# Nanobody design against an aspartyl/asparaginyl/proline hydroxylase domain-containing protein

The binder covers a stretch of β-strands and the loops around them on the target, an aspartyl/asparaginyl/proline hydroxylase domain-containing protein. This surface mixes aromatic rings with prolines and charged side chains. All structures and binding outcomes here are predictions, with no experimental measurements behind them.

Target sequence: MKRSDVNYLYEWASRTDFPLRRAPTAVGYSNKDIHFCWLKAIYRNGAIGGVRKSVVADEKAQQILDQEEVIFATVSVFDAGTQLNPHRDPPVYGKKYRRIQIPLYIPSDECYMVWEGKKVFWKEGEPQVYDVMDHIHEGYNLSNDIMMFLFVDIEKRDDNSNLQ

Starting nanobody (VHH, 123 residues): QVQLQESGGGLVQPGGSLRLSCAASGFTDDTIQMNWVRQAPGEGREWVSSIIWDDGDTYYADSVKGRFTIARDNVKNTLYLLMDSLKSDDTAVYYCARIDLDSLAFGGGYGSWGQGTQVTVSS

Backbone model:
Amino acid sequence: MKRSDVNYLYEWASRTDFPLRRAPTAVGYSNKDIHFCWLKAIYRNGAIGGVRKSVVADEKAQQILDQEEVIFATVSVFDAGTQLNPHRDPPVYGKKYRRIQIPLYIPSDECYMVWEGKKVFWKEGEPQVYDVMDHIHEGYNLSNDIMMFLFVDIEKRDDNSNLQ
Amino acid sequence: QVQLQESGGGLVQPGGSLRLSCAASGFTDDTIQMNWVRQAPGEGREWVSSIIWDDGDTYYADSVKGRFTIARDNVKNTLYLLMDSLKSDDTAVYYCARIDLDSLAFGGGYGSWGQGTQVTVSS
Repeated sequence: MKRSDVNYLYEWASRTDFPLRRAPTAVGYSNKDIHFCWLKAIYRNGAIGGVRKSVVADEKAQQILDQEEVIFATVSVFDAGTQLNPHRDPPVYGKKYRRIQIPLYIPSDECYMVWEGKKVFWKEGEPQVYDVMDHIHEGYNLSNDIMMFLFVDIEKRDDNSNLQ
Repeated sequence: QVQLQESGGGLVQPGGSLRLSCAASGFTDDTIQMNWVRQAPGEGREWVSSIIWDDGDTYYADSVKGRFTIARDNVKNTLYLLMDSLKSDDTAVYYCARIDLDSLAFGGGYGSWGQGTQVTVSS
């Protein structure tokens, strides 16, 4: 995915209201429920779904998210006091992926990730790419406000890599 | 909602074997995969193994390949982890965890967890 595509998605998402639903939170992963709006999903059989056009009404945003390498996209909202336990992300349907994380709203430096034991801070509109399957990470919102991200998961395709 | 309960942990010598079970109630049609995840003292939770609910395809972390086997019994609605050739590094609390369509939607997290079962490998 090109940097100009990521910048466009940030601008589009920053001016968009997203209908949120509550994700059931598992004990031991997060201390609080997570709210989200899916934009592109993986279906039950592992097939990559289409872009959710009722939410992604902007044609250019649709074209960017409809790229084959995009296997998943969501807007996620984490309440004040949220802690995400240390973990590596699992493979899903055996797929390897990396995450483009686009911060949409970050109220302060009280919002951060711990990546392999080191704090990593986010800035609104400064996307970061994370190999979330390969590295232990944990997340914190210690502010008094929400933090909000657009996540875009890009399938990792390596000519010599077949993880099974 | 979905309720997960692990069992079968215990104390075992290096080189020994254990069979973990996860009894599940209320499995829904939106289950994508079931997983074993472990947490050693002072460490983050580490993915161990997965089984795709529809087709039965299995996946393993490199640290357990060839030693652990994930399986399911659709009649009993039970997930298993067969652990052979156990090492001290396998000492952890082992959790059964479910990925469903909603849990994917918040960034690859697990939607449901059990309470865990302790495995201790010590001579």

Numbering is sequential along each chain and follows no antibody scheme. All replacements are in the binder, and residues belong to the binder unless marked as the target's. Each variant is built from the incumbent, the best design so far.

## 1. I32L/Y110T/S112T

Ile32 in CDR1 becomes leucine, while Tyr110 and Ser112 in CDR3 become threonines. The starting design cannot be placed reliably on the target, so their original contacts are unknown. I32L/Y110T/S112T versus the incumbent: predicted weaker. The variant's placement is also uncertain, leaving the loss unexplained, and the starting design stays.

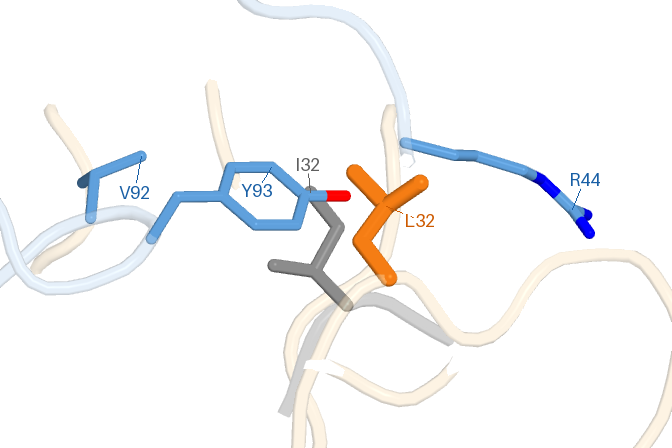
I32L is shown with the old side chain gray, the new one orange, and target Arg44, Val92 and Tyr93 blue. Each close-up shows one of several predicted models, with close polar atoms joined by dashes; only those that persist from model to model count as bonds in the text.

## 2. T31D

Thr31 in CDR1, with no known partner, becomes a negatively charged aspartate. The predicted call is that T31D reduces binding. The cost belongs to this replacement alone, but no dependable structure shows why. It is dropped.

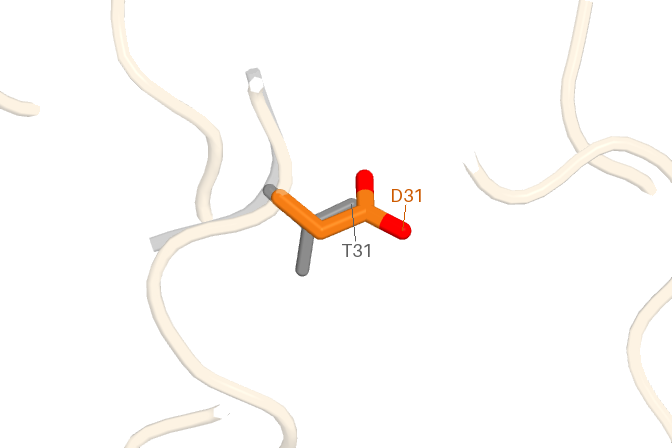
T31D is shown with the old binder laid onto the new pose and no target residue close enough to draw.

## 3. I52L/A105N/F106Y

Ile52 in CDR2 changes its branching, and Ala105 and Phe106 in CDR3 gain polar groups. None has established contacts. The binder carrying I52L/A105N/F106Y roughly matches the incumbent in predicted binding. Its position on the target remains unresolved, and the starting design is retained.

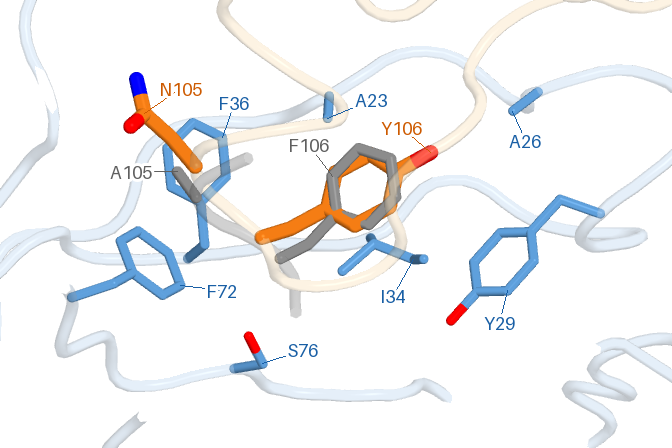
F106Y and A105N appear with target Ala23, Tyr29, Ile34, Phe36 and Phe72.

## 4. T31W/Y59S/L104F

Thr31 in CDR1 and Leu104 in CDR3 become aromatic, while Tyr59 in CDR2 loses its ring. Their earlier partners are unknown. Computed binding by this variant trails that of the incumbent. No trustworthy contacts account for the decline, and the replacements are discarded.

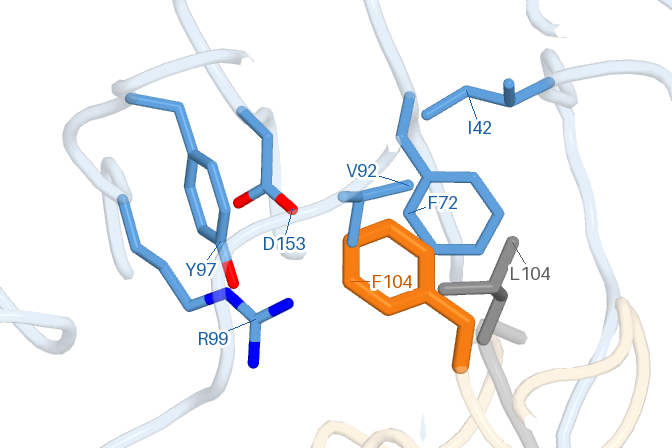
L104F is drawn with target Ile42, Phe72, Val92 and Tyr97.

## 5. Q33K/L104F/Y110F

Gln33 in CDR1 becomes a positive lysine, and Leu104 and Tyr110 become phenylalanines, again without known prior contacts. In this variant, predicted recognition of the target is poorer than in the incumbent, which stays. The complex is still ill defined. L104F has now appeared in two weaker variants, though never alone.

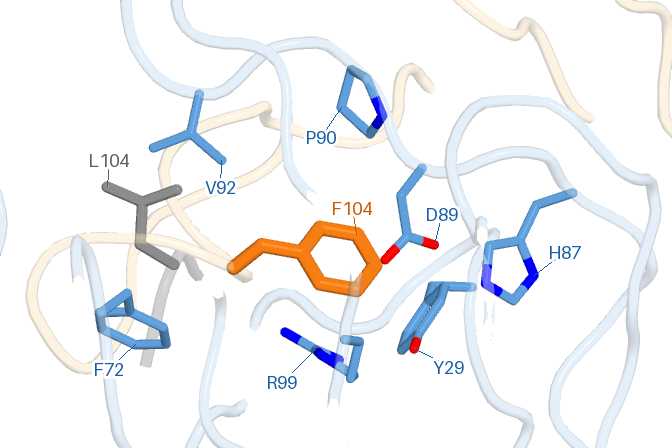
L104F is shown among target Tyr29, Phe72, His87, Pro90 and Val92.

## 6. D102R/G107A/G111S

In CDR3, whose contacts are undefined, Asp102 reverses its charge and Gly107 and Gly111 acquire side chains. Built from the incumbent, this variant is the weaker predicted binder and is set aside. Altered charge or reduced loop flexibility could be responsible, but the model is too uncertain to say.

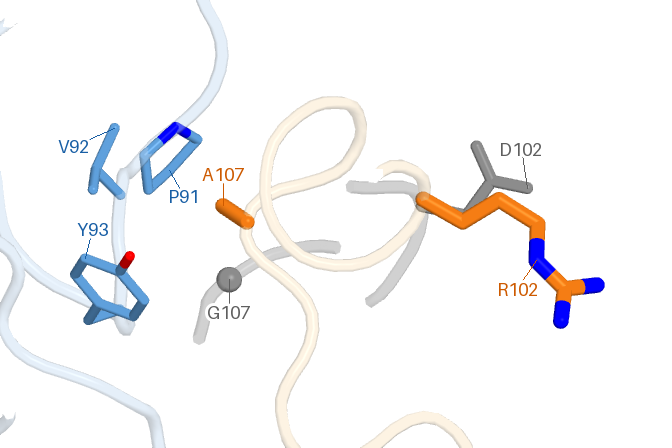
G107A and D102R appear with target Pro91, Val92 and Tyr93, with the old binder laid onto the new pose.

## 7. D30N/I52N/W53I

Asp30 in CDR1 loses its charge, while in CDR2 Ile52 turns polar and Trp53 shrinks. Their original partners cannot be assigned. D30N/I52N/W53I versus the incumbent: about equivalent in predicted binding. No clear binding arrangement emerges, and the starting design remains.

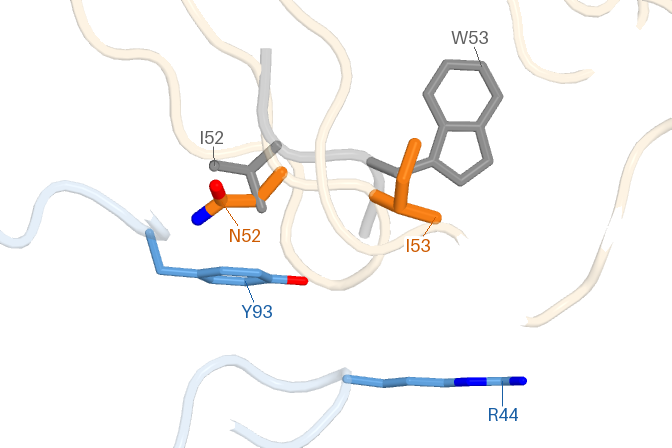
I52N and W53I are drawn with target Arg44 and Tyr93.

## 8. I52N/W53I/F106Y

The same CDR2 pair now accompanies an added hydroxyl on Phe106, all at positions without known contacts. The predicted call is that I52N/W53I/F106Y greatly enhances binding, making this variant the incumbent.

The binder now has a credible placement. Asn52 lies against target Tyr93, and Tyr106 rests on target Tyr29 and Ile34, with a backbone hydrogen bond to the former. Ile53 has no persistent partner. Each replacement appeared without benefit in variant 3 or 7, so they may need one another, or their earlier companions may have masked a gain.

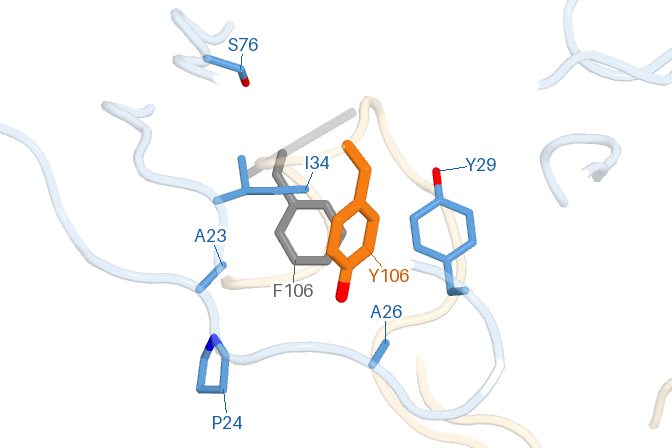
F106Y is shown with target Ala23, Pro24, Tyr29 and Ile34.

## 9. Q33G/N52L/L104M

Gln33 hydrogen-bonds to the backbone of target Pro91 and Tyr93, and Asn52 touches that tyrosine. Leu104 sits among target Phe36, Trp38, Ala41 and Phe72. The binder carrying Q33G/N52L/L104M is predicted to underperform the incumbent by a wide margin and is rejected.

The defined placement disappears. Glycine cannot supply glutamine's side-chain hydrogen bonds, a plausible cause, although the other replacements may contribute.

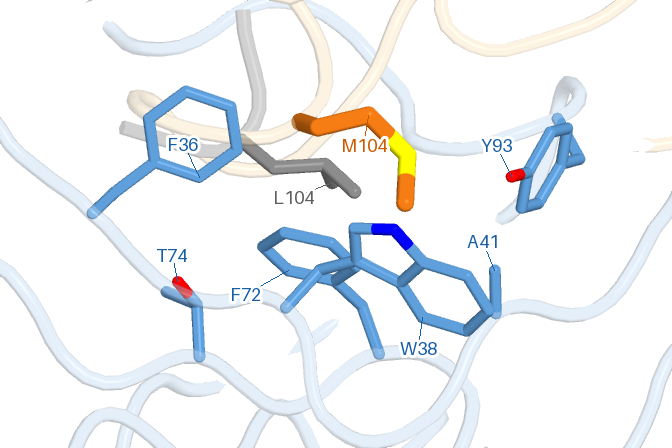
L104M appears with target Phe36, Trp38, Ala41 and Phe72.

## 10. I32F/I99D/D102W

Ile32 contacts target Tyr93, and Ile99 in CDR3 contacts target Pro90. Asp102 forms a salt bridge with target Arg21 and touches target Ala23. Modelled binding by this variant falls far behind that of the incumbent, which stays.

No reliable complex results. Tryptophan cannot keep the salt bridge, and a new charge beside the proline or a ring at position 32 may also be costly. These effects cannot be separated.

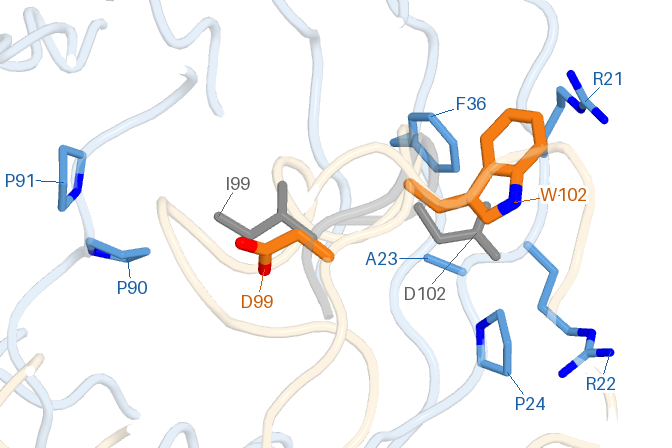
D102W and I99D are drawn with target Arg21, Ala23, Phe36 and Pro90.

## 11. D29E/L101V/G111A

Asp29 in CDR1 has no lasting contact. In CDR3, Leu101 leans on target Trp38 and Gly111 grazes target Ala26. In the D29E/L101V/G111A variant, predicted recognition improves over the incumbent, and all three replacements carry forward.

Glu29 forms a salt bridge with target Arg44, which Val101 and Ile32 now also touch, while Ala111 remains marginal. Asp54 gains a backbone hydrogen bond to target Tyr93, and several CDR3 contacts rearrange. Glutamate's longer reach may help engage the arginine, though no replacement is isolated.

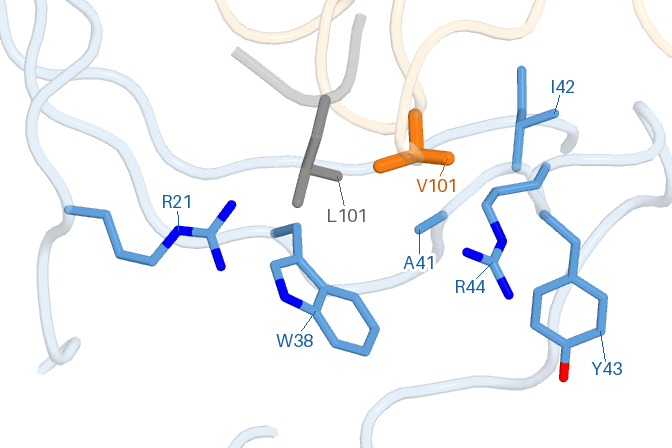
L101V is shown with target Trp38, Ala41, Ile42 and Arg44.

## 12. Y110K

Tyr110 lies against target Pro90. Built from the incumbent, the Y110K variant is by far the weaker predicted binder and is not kept. It no longer settles convincingly on the target. An aromatic face suits a proline ring, and a flexible, charged lysine probably cannot provide the same support.

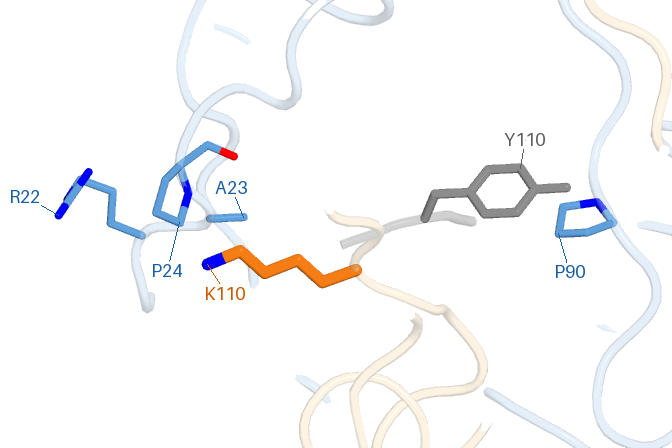
Y110K appears with target Arg22, Ala23, Pro24 and Pro90, with the variant laid onto the earlier design's pose.

## 13. I32F/N52I/G108E

Ile32 touches target Arg44 and Tyr93, with a backbone hydrogen bond to the latter, which Asn52 also contacts. Gly108 in CDR3 has a backbone hydrogen bond to target Tyr29. I32F/N52I/G108E versus the incumbent: predicted much weaker, so nothing carries forward.

The new contacts are unresolved. Crowding around target Tyr93 and a charged side chain in place of glycine are both possible causes.

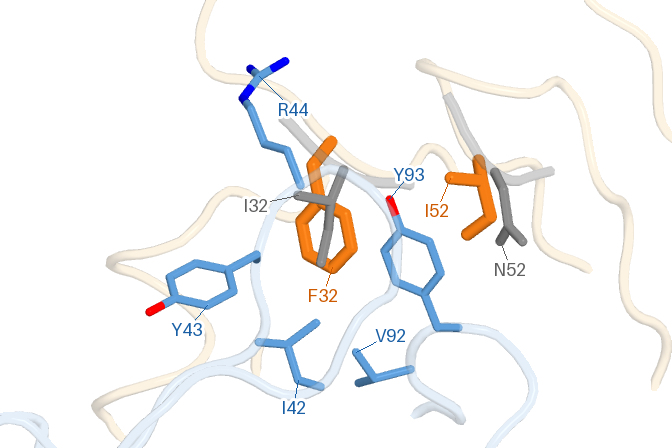
I32F and N52I are drawn with target Ile42, Arg44, Val92 and Tyr93.

## 14. Q33F/L104V/G107F

Gln33 bonds to the backbone of target Pro91 and Tyr93, and Leu104 nestles against target Phe72, Val92 and Tyr97. Backbone hydrogen bonds link Leu104 to target Arg99, and Gly107 to target Tyr29 and His87. The predicted call is that Q33F/L104V/G107F sharply reduces binding, and the incumbent stands.

The variant lacks a dependable placement. Losing glutamine's amide may matter, as suspected in variant 9, and so may the shorter valine or the bulk at position 107.

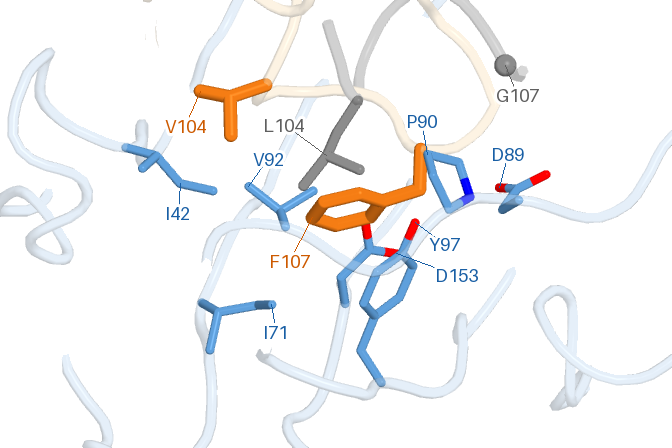
G107F and L104V appear with target Asp89, Pro90, Val92 and Tyr97, with the variant laid onto the earlier design's pose.

## 15. L104W/G108Y/G109W

Three CDR3 residues become large aromatics. Leu104 contacts target Phe72, Val92, Tyr97 and Arg99, Gly108 bonds to target Tyr29, and Gly109 has no consistent partner. The binder carrying these replacements greatly underperforms the incumbent in computed binding and is dropped. Its orientation becomes uncertain, perhaps because the enlarged loop no longer fits the site.

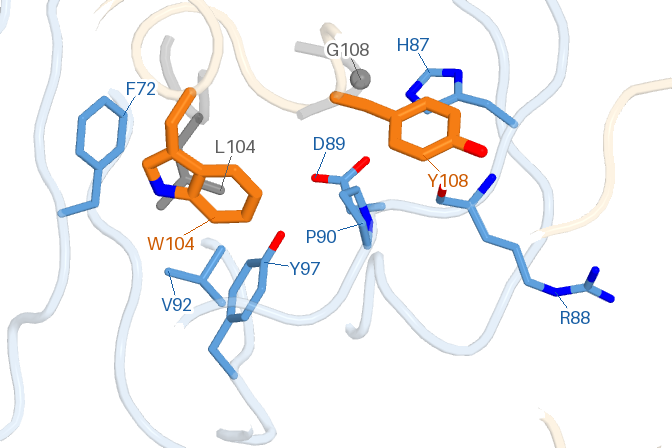
L104W and G108Y are shown with target Phe72, His87, Pro90, Val92 and Tyr97.

## 16. E29D/N52G/V101L

Glu29 and Val101, both engaging target Arg44, revert to their starting identities, and Asn52 loses the side chain that meets target Tyr93. Predicted binding by this variant lags far behind that of the incumbent, which is retained.

Asp29 and Gly52 hold no stable contacts, and Leu101 only brushes target Arg44. Ile32 and Asp54 lose their backbone hydrogen bonds to target Tyr93. The drop exceeds the gain in variant 11, suggesting that N52G adds to any cost of the reversions.

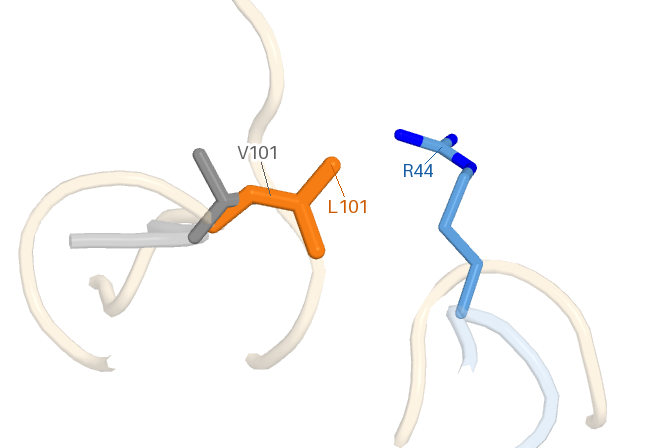
V101L is drawn with target Arg44, with the old binder laid onto the new pose.

## 17. G108P

Gly108, with its backbone hydrogen bond to target Tyr29, becomes proline. In the G108P variant, predicted recognition is poorer than in the incumbent, so glycine stays.

Pro108 meets target Val92 and Tyr97, but both it and Gly107 lack the former bonds to target Tyr29. Ala105 also leaves target Phe72 and Thr74. Proline restricts the backbone and has no amide hydrogen, so it probably distorts the loop at a cost that its new packing cannot repay.

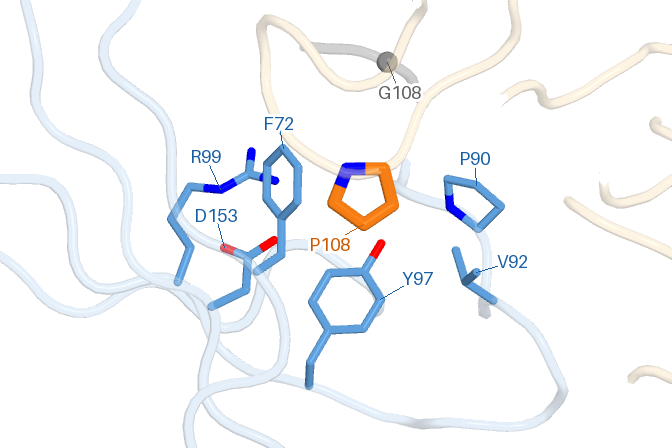
G108P appears with target Phe72, Pro90, Val92 and Tyr97, with the old binder laid onto the new pose.

## 18. I99T

Ile99, resting on target Pro90, becomes the smaller, polar threonine. Built from the incumbent, the I99T variant is the stronger predicted binder and takes its place.

Thr99 only skims target Pro90. Tyr106 picks up contact with target Ile34 but loses its backbone hydrogen bond to target Tyr29, and Val101 leaves target Arg44. These contacts do not readily explain the gain, though a smaller branched side chain may let CDR3 settle more comfortably.

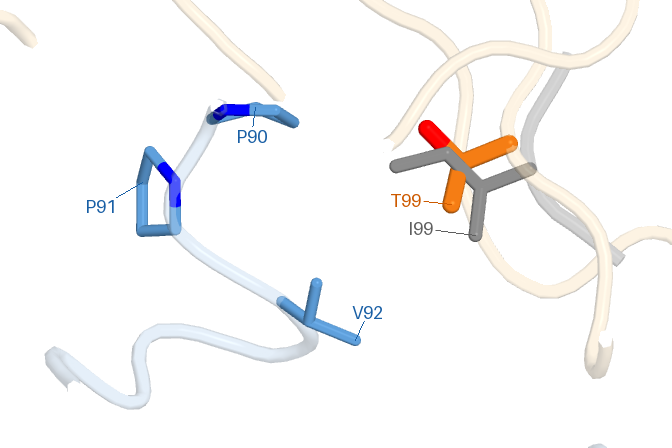
I99T is shown with target Pro90, Pro91 and Val92.

## The resulting design and what the target favors

Variant 18 is the best design overall, carrying D29E/I52N/W53I/I99T/L101V/F106Y/G111A. Its predicted binding is far better than that of the starting design, and its interface is modelled with moderate confidence.

Final sequence: QVQLQESGGGLVQPGGSLRLSCAASGFTEDTIQMNWVRQAPGEGREWVSSINIDDGDTYYADSVKGRFTIARDNVKNTLYLLMDSLKSDDTAVYYCARTDVDSLAYGGGYASWGQGTQVTVSS

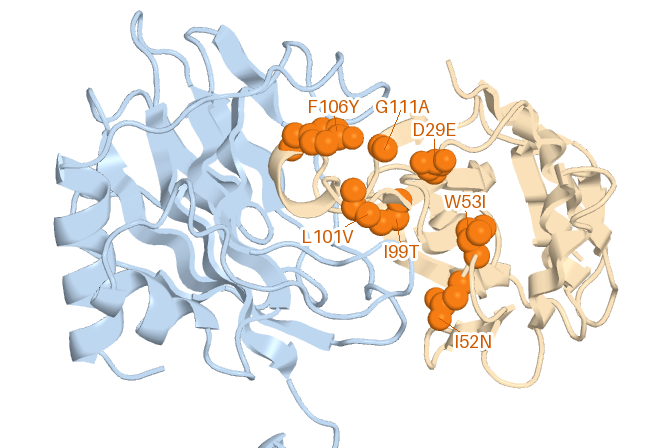
The whole final complex shows the target in pale blue, the binder in pale orange, and side chains that differ from the start as orange spheres.

The predictions favor a binder that surrounds the target loop from Pro90 to Gly94. Aromatic Tyr110 and framework Trp47 cover its prolines, while Ile32, Asn52, Asp54 and Tyr59 gather around target Tyr93. The amide of Gln33 bonds to the loop's backbone. Nearby, a long acidic residue at position 29 appears to suit target Arg44, although the final model shows a backbone hydrogen bond in place of the earlier salt bridge.

In CDR3, the favored arrangement pairs acidic Asp102 with target Arg21, aliphatic Leu104 with target Phe72, Val92 and Tyr97, and small Ala105 with the target's strands. Aromatic Tyr106 covers target Ala23, Ile34 and Phe36.

Single replacements give the clearest guidance: the predictions prefer threonine to isoleucine at binder position 99, and disfavor lysine at 110, proline at 108 and aspartate at 31. Combined replacements argue more tentatively against removing Gln33, Asn52 or Asp102, placing aromatics at binder positions 32 or 104, and loading Gly107 through Gly109 with bulky side chains.